# Reading a nanobody interface with a transcriptional antiterminator

Our target was a transcriptional antiterminator from Gammaproteobacteria: MYQPLDCDLHDLLEIACMYRYLLRVDLVDGGGFEARALTTHTSAEKEEFFVLEVEDGPCSVRMDRLLAITPLEPGARFGRTELAGKVCAI

Our starting binder was this nanobody: EVQLVESGGGVVQPGGSLRLSCAASGFTISEYRLYWYRQAAGIERELIASIKPDGTTFYVDSVKGRFTISRDNSENTMYLQMNSLRAEDTGLYYCASLEIELLEGGDRVTWYWGQGTLVTVSS

Structure prediction before any mutation:
């Protein structure tokens, strides 16, 4: 069951997309990868995705699968930020 | 066929204002995320503002408080109101739209770009 990400953290993802940060993305089920932030997208089923660019093209991660993001560029506006378990109040 | 056509660029003194327009055809602008980018000479094109289908806007810090992105759905046109212009705002301004198709194993992304409109801020 999907629950929306906290609004302040959603805005952080938008900032990453606006500046096109290269990120380390850590996932809640383990593992991670490096990718460049592209956009956010809400599906017809009201699920929210973080869309990133990897070597083979764009990919999406449903926002509740994100453990943390870490900008890899010097001077980024934020450091490693945990997203897991932080949902918007209904 | 999707087309984006910018207009409204020109020469202005520092502290002045300009309003850019981005006329869209081939899609309904209220259904897509829309962007303004700019490119100064010798620099990569940078995103400066965006507007989501729900009307939510985002700005980079360098323009926040001075620039306002908006749209008129009846005219299928996006705007960028630029106030308190500075020399560093000089550049070629592009509107863009991003079409996303969510697929298992990878998304399909298509960018649509305008031709750009030149803004020159000179003292």
């Amino acid at each position: 069951m999907y629950q929306p990400l906290d609004c302040d953290l959603h805005d952080l993802l938008e900032i990453a997309c606006m500046y096109r940060y290269l990120l380390r993305v850590d996932l809640v089920d383990g593992g991670g990868f490096e990718a460049r932030a592209l956009t956010t997208h809400t599906s017809a089923e009201k699920e929210e995705f973080f869309v990133l660019e990897v070597e083979d093209g764009p990919c999406s991660v449903r926002m509740d699968r994100l453990l943390a993001i870490t900008p890899l560029e010097p001077g980024a506006r934020f450091g490693r930020t945990e997203l897991a378990g932080k949902v918007c109040a209904i | 066929e999707v087309q984006l056509v910018e207009s409204g660029g020109g020469v202005v003194q520092p502290g002045g204002s300009l309003r850019l327009s981005c006329a869209a055809s081939g899609f309904t602008i209220s259904e897509y995320r829309l962007y303004w980018y700019r490119q100064a000479a010798g620099i990569e094109r940078e995103l400066i503002a965006s507007i989501k289908p729900d009307g939510t806007t985002f700005y980079v810090d360098s323009v926040k408080g001075r620039f306002t992105i908006s749209r008129d759905n009846s005219e299928n046109t996006m705007y960028l109101q630029m106030n308190s212009l500075r020399a560093e705002d000089t550049g070629l301004y592009y509107c863009a739209s991003l079409e996303i198709e969510l697929l298992e194993g990878g998304d399909r992304v298509t960018w649509y770009w305008g031709q750009g409109t030149l803004v020159t801020v000179s003292s």

Let's begin with the site, numbering each chain sequentially rather than by an antibody scheme. The target offered a helical patch, including D11, E14, M18 and Y19, and a strand surface, including L38 to H41, F49 and P58 to S60.

The nanobody met the helical patch with F58 in CDR2 and with framework residues, while CDR3 lay along the strands. Its R33, in CDR1, reached both regions.

Every structure and binding effect here came from computation rather than measurement. Each variant was compared with its parent sequence, the best design up to that point.

## 1. D107V

D107V, in CDR3, ranked far higher than the start and became the parent sequence. The aspartate had hydrogen-bonded to target S60, including its backbone, whereas valine nestled against P58, C59 and S60. This patch apparently rewarded nonpolar packing more than polar bonds from a charged group that is costly to strip of water.

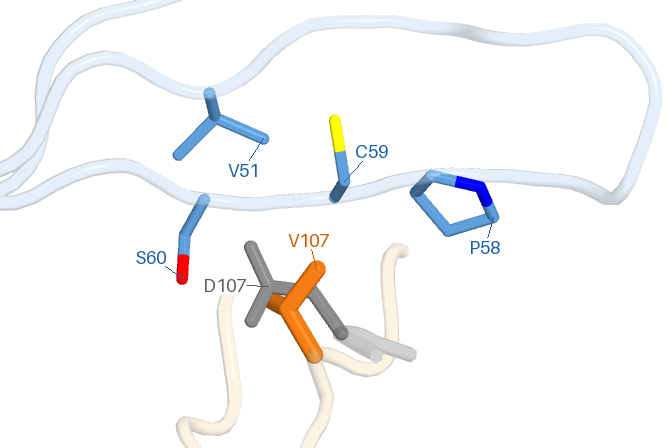
D107V beside target V51, P58, C59 and S60, with the old side chain gray, the new one orange and target residues blue. Throughout, dashed lines are the polar contacts of just the one model drawn; a bond that most other predictions lack is treated as absent in the text.

## 2. R33D

With R33D in CDR1, predicted binding was far weaker. Arginine had formed a salt bridge with target E14 and hydrogen bonds to T39 and T40. The variant could not be placed reliably, but an acid facing E14 would plausibly have been repelled.

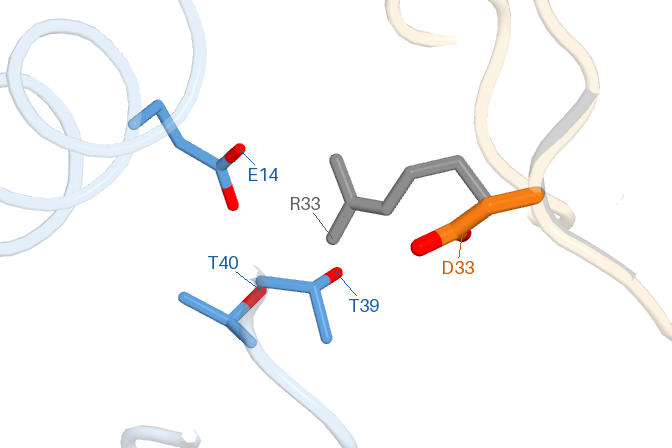
R33D laid onto the parent's pose, near target E14, T39 and T40.

## 3. R33F and V107G

Pairing R33F with V107G sent the design far down the ranking, and its binding position was uncertain. Phenylalanine could not reproduce arginine's polar bonds to target E14, T39 and T40, and glycine had no side chain to cover P58 through S60. Either mutation, or both, could have been responsible.

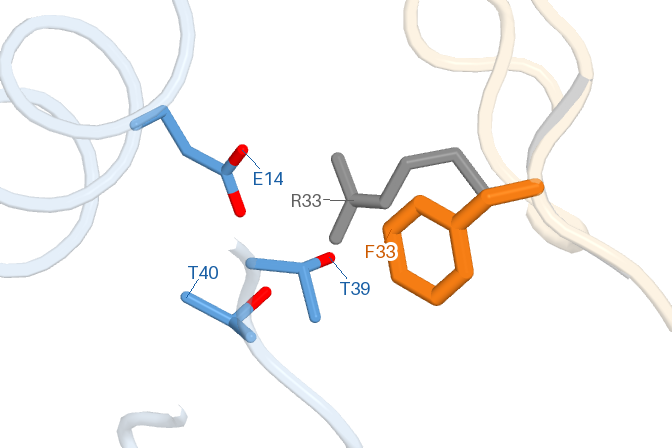
R33F overlaid on the parent's pose, with target E14, T39 and T40.

## 4. V109T

V109T, in CDR3, ranked far lower. Valine had rested against target L38 and P58, and the threonine variant had no dependable docking. Because the two side chains are similar in shape, the likely problem was a hydroxyl in a nonpolar contact.

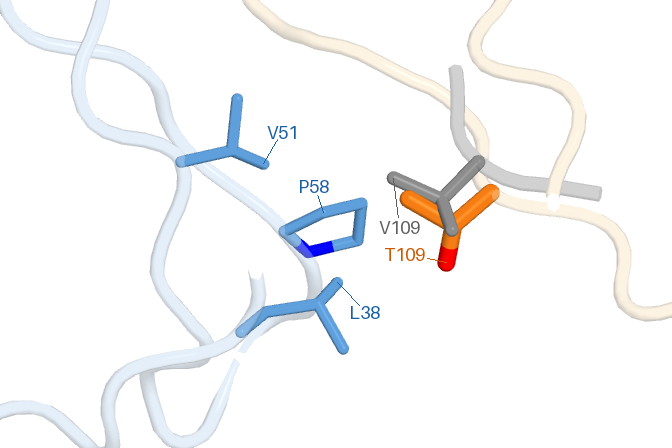
V109T superimposed on the parent's pose, beside target L38, V51 and P58.

## 5. R33N and F58L

Together, R33N and F58L weakened predicted binding. Asparagine kept a hydrogen bond to target T39 but lost E14 and T40, although binder K52 picked up a bond to T40. Leucine still touched target E14 but, unlike phenylalanine, missed M18. The two mutations' costs could not be separated here.

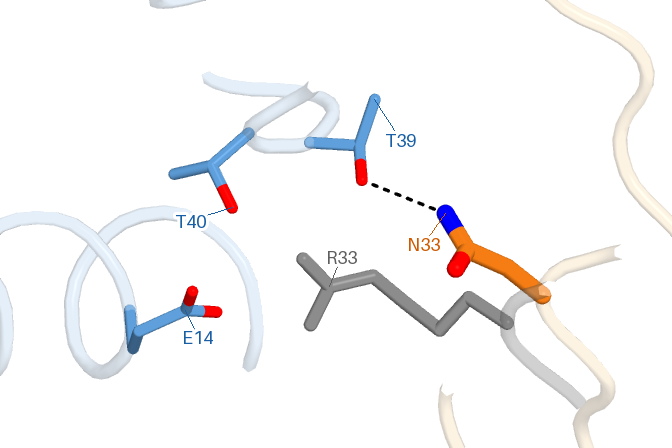
R33N with target E14, T39 and T40.

## 6. L102E

The CDR3 mutation L102E ranked far below the parent sequence. Leucine had lain against target H41 and F49. Glutamate instead hydrogen-bonded to H41 and touched S43, while binder I100 lost contact with target T39. The new polar bond seemed a poor exchange for hydrophobic cover over those rings.

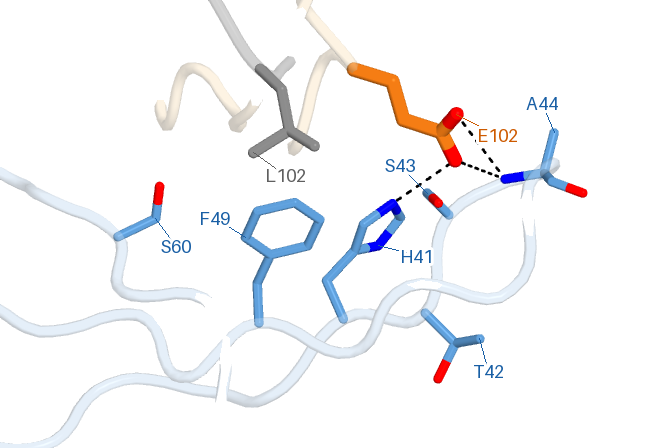
L102E among target residues including H41, S43 and F49.

## 7. E104S

E104S, also in CDR3, left the ranking essentially unchanged and was not kept. Neither glutamate nor serine made a lasting target contact, which probably explained why removing the charge mattered so little.

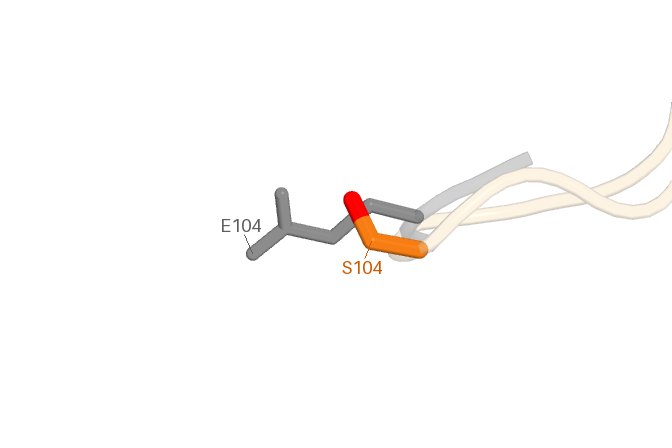
E104S, with no target residue near enough to be drawn.

## 8. R33N and Y35Q

Predicted binding became far weaker with R33N and Y35Q, both in CDR1. In the parent sequence, arginine had bonded to target E14, T39 and T40, while tyrosine only grazed T39. With no trustworthy arrangement for the variant, contacts could not tell us which mutation did the damage.

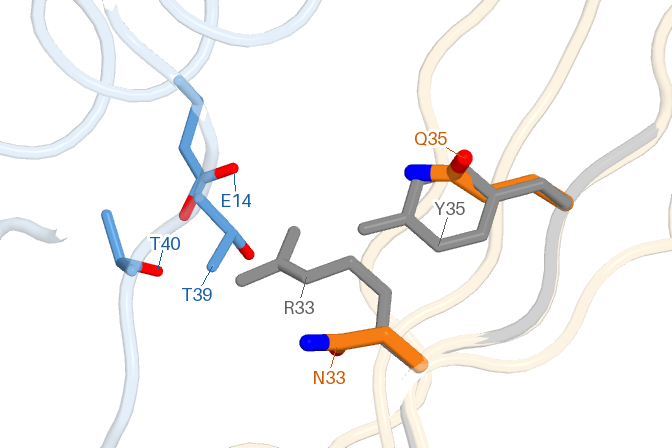
R33N and Y35Q laid onto the parent's pose, near target E14, T39 and T40.

## 9. E31D and Y35R

The CDR1 pair E31D and Y35R ranked higher, and both entered the parent sequence. Position 31 had no stable target contact before or after. Where tyrosine had brushed target T39, arginine hydrogen-bonded to the backbone of L38, and binder F58 gained contact with target D11. A long hydrogen-bond donor suits an exposed strand backbone, but neither mutation was tested alone, so the credit stayed with the pair.

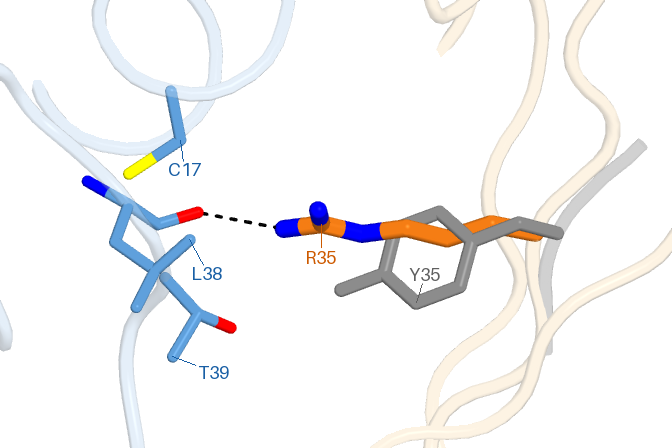
Y35R beside target C17, L38 and T39.

## 10. L98T

L98T, in CDR3, made predicted binding far weaker. Leucine had pressed against target T39, and the variant's placement was unresolved. The shorter, more polar threonine may have left that space poorly filled.

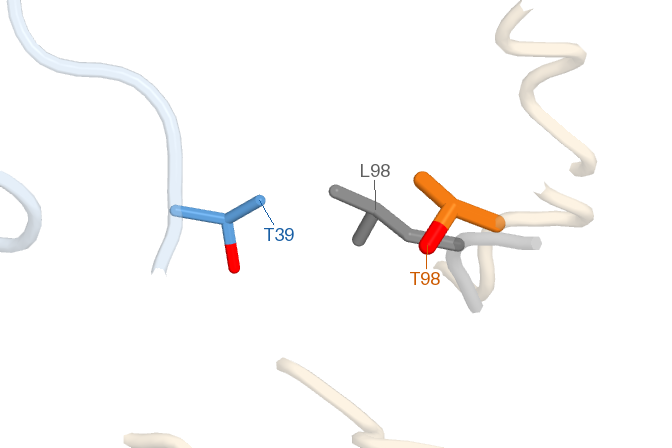
L98T overlaid on the parent's pose, next to target T39.

## 11. F58K

The variant carrying F58K in CDR2 ranked far lower. Phenylalanine had spanned target D11, E14 and M18, and with lysine no reliable complex emerged. Despite the nearby acids, a positive charge apparently could not replace the ring's broad packing surface.

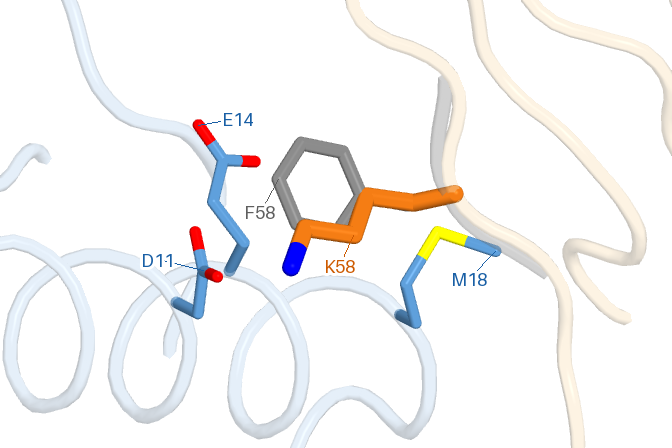
F58K superimposed on the parent's pose, with target D11, E14 and M18.

## 12. R33K

R33K gave far weaker predicted binding and no convincing placement. Lysine preserved the positive charge, so charge alone was not enough. Its amine perhaps could not bridge target E14, T39 and T40 as arginine's flat, branched end had done.

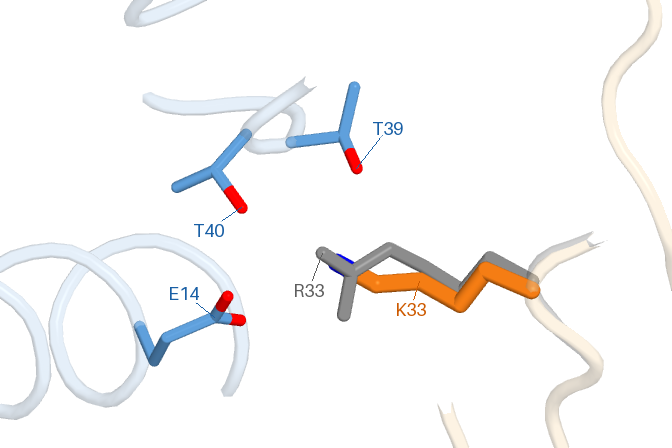
R33K laid onto the parent's pose, beside target E14, T39 and T40.

## 13. T56R

With T56R in CDR2, predicted binding was stronger, and this variant became the parent sequence. Threonine had made no persistent contact, whereas arginine reached target D11 to form a salt bridge. Binder K52 also settled against target E14. The gain plausibly came from extending a positive charge toward the acidic helix without giving up an existing contact.

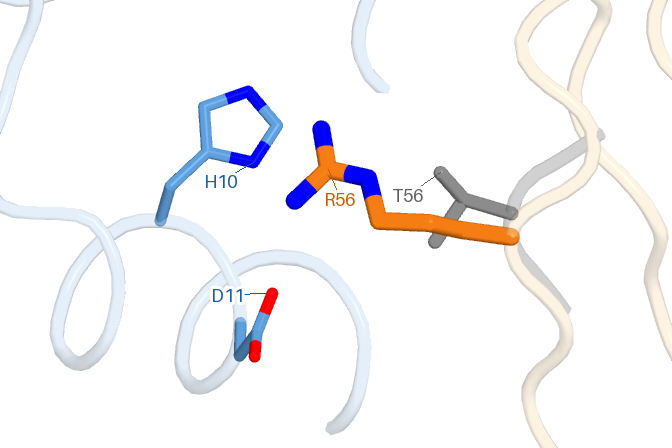
T56R near target H10 and D11.

## 14. V107G

On its own, V107G ranked far lower. Valine's packing across target P58, C59 and S60 shrank to a glancing touch on P58, and binder I100 lost target T39. Glycine removed nonpolar bulk and may also have loosened CDR3.

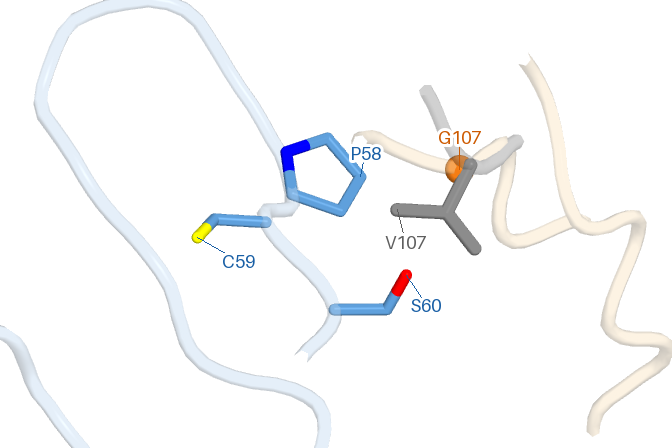
V107G with target P58, C59 and S60.

## 15. R33N

R33N alone ranked about level with the parent sequence, which kept its arginine. Asparagine lost the salt bridge to target E14 and held only the bond to the T40 backbone. However, binder K52 gained hydrogen bonds to target T39 and T40, apparently compensating.

Think back to variants 5 and 8. This result cast suspicion on F58L and Y35Q, although the parent sequence had changed since then, and its new residues might have made asparagine easier to accept.

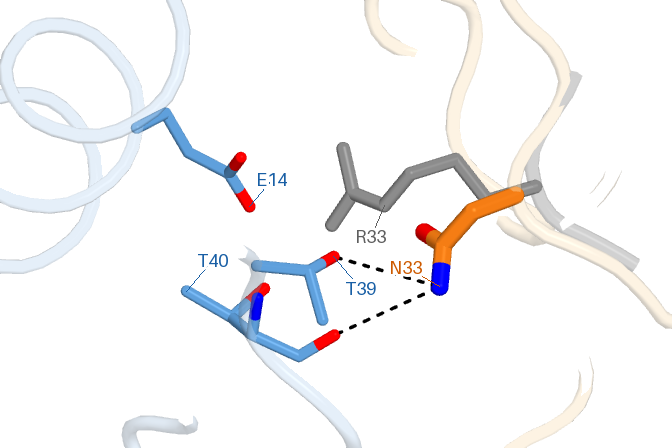
R33N beside target E14, T39 and T40.

## 16. V109A

V109A weakened predicted binding. Alanine lost valine's contact with target L38 and scarcely reached P58. Binder W111 also left L38, and binder R33 and R35 lost their bonds to the target backbone.

Binder R35 and I100 found new contacts with target T39 and V51, respectively, while binder K64 came near the similarly charged target R77. An underfilled spot seemed to have shifted the wider interface.

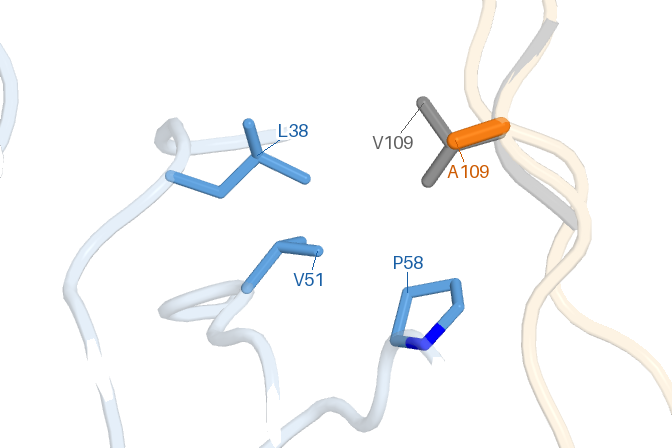
V109A near target L38, V51 and P58.

## 17. F58E and W111L

The combination of F58E and W111L ranked lower. Glutamate still touched target E14 and M18 but put negative charge near D11. In CDR3, leucine failed to keep tryptophan's contact with target L38. Binder K52 and V109 also lost their packing against target E14 and L38, respectively. Repulsion and lost packing may both have contributed.

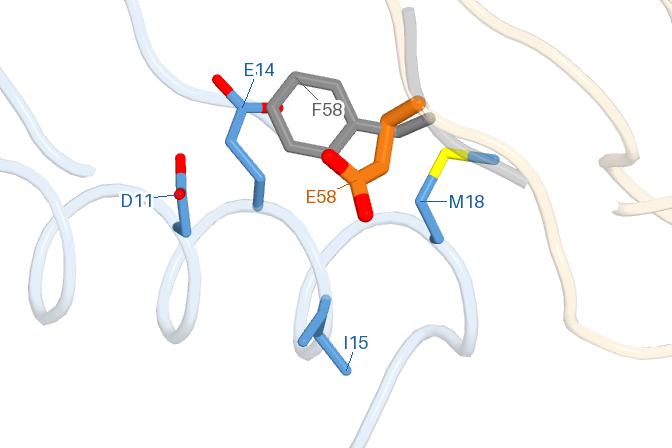
F58E among target D11, E14, I15 and M18.

## What this target wants from a binder

The best design was variant 13, which carried E31D, Y35R, T56R and D107V and ranked far above the start, with a confidently predicted interface: EVQLVESGGGVVQPGGSLRLSCAASGFTISDYRLRWYRQAAGIERELIASIKPDGRTFYVDSVKGRFTISRDNSENTMYLQMNSLRAEDTGLYYCASLEIELLEGGVRVTWYWGQGTLVTVSS

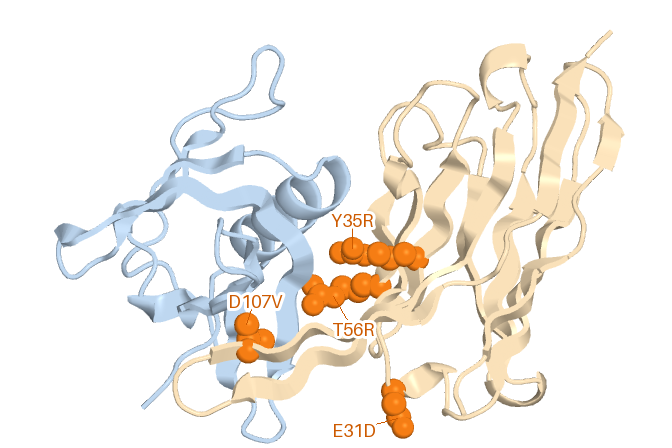
The whole final complex, with the target pale blue, the binder pale orange and side chains that differ from the start as orange spheres.

So what should we take away? Along the strands, the predictions favored hydrophobic CDR3 side chains large enough to fill the space. Binder L98, I100 and L102 covered target T39, H41 and F49, while binder V107, V109 and W111 covered target L38 and P58 through S60.

At the helix, they favored an aromatic ring at binder position 58, with binder K52 and R56 pairing with target E14 and D11. The framework's L47, V60 and D61 added contacts across target M18, Y19 and R77, but were never varied.

Between those surfaces, they favored hydrogen bonds to target L38 through T40, supplied by binder R33 and R35, the latter tested only alongside D31. Asparagine was tolerated at 33 in the best design's background, apparently with help from K52.

Finally, the predictions argued against aspartate or lysine at binder position 33, lysine at 58, polar replacements at 98, 102, 107 or 109, and shrinking either valine at 107 or 109.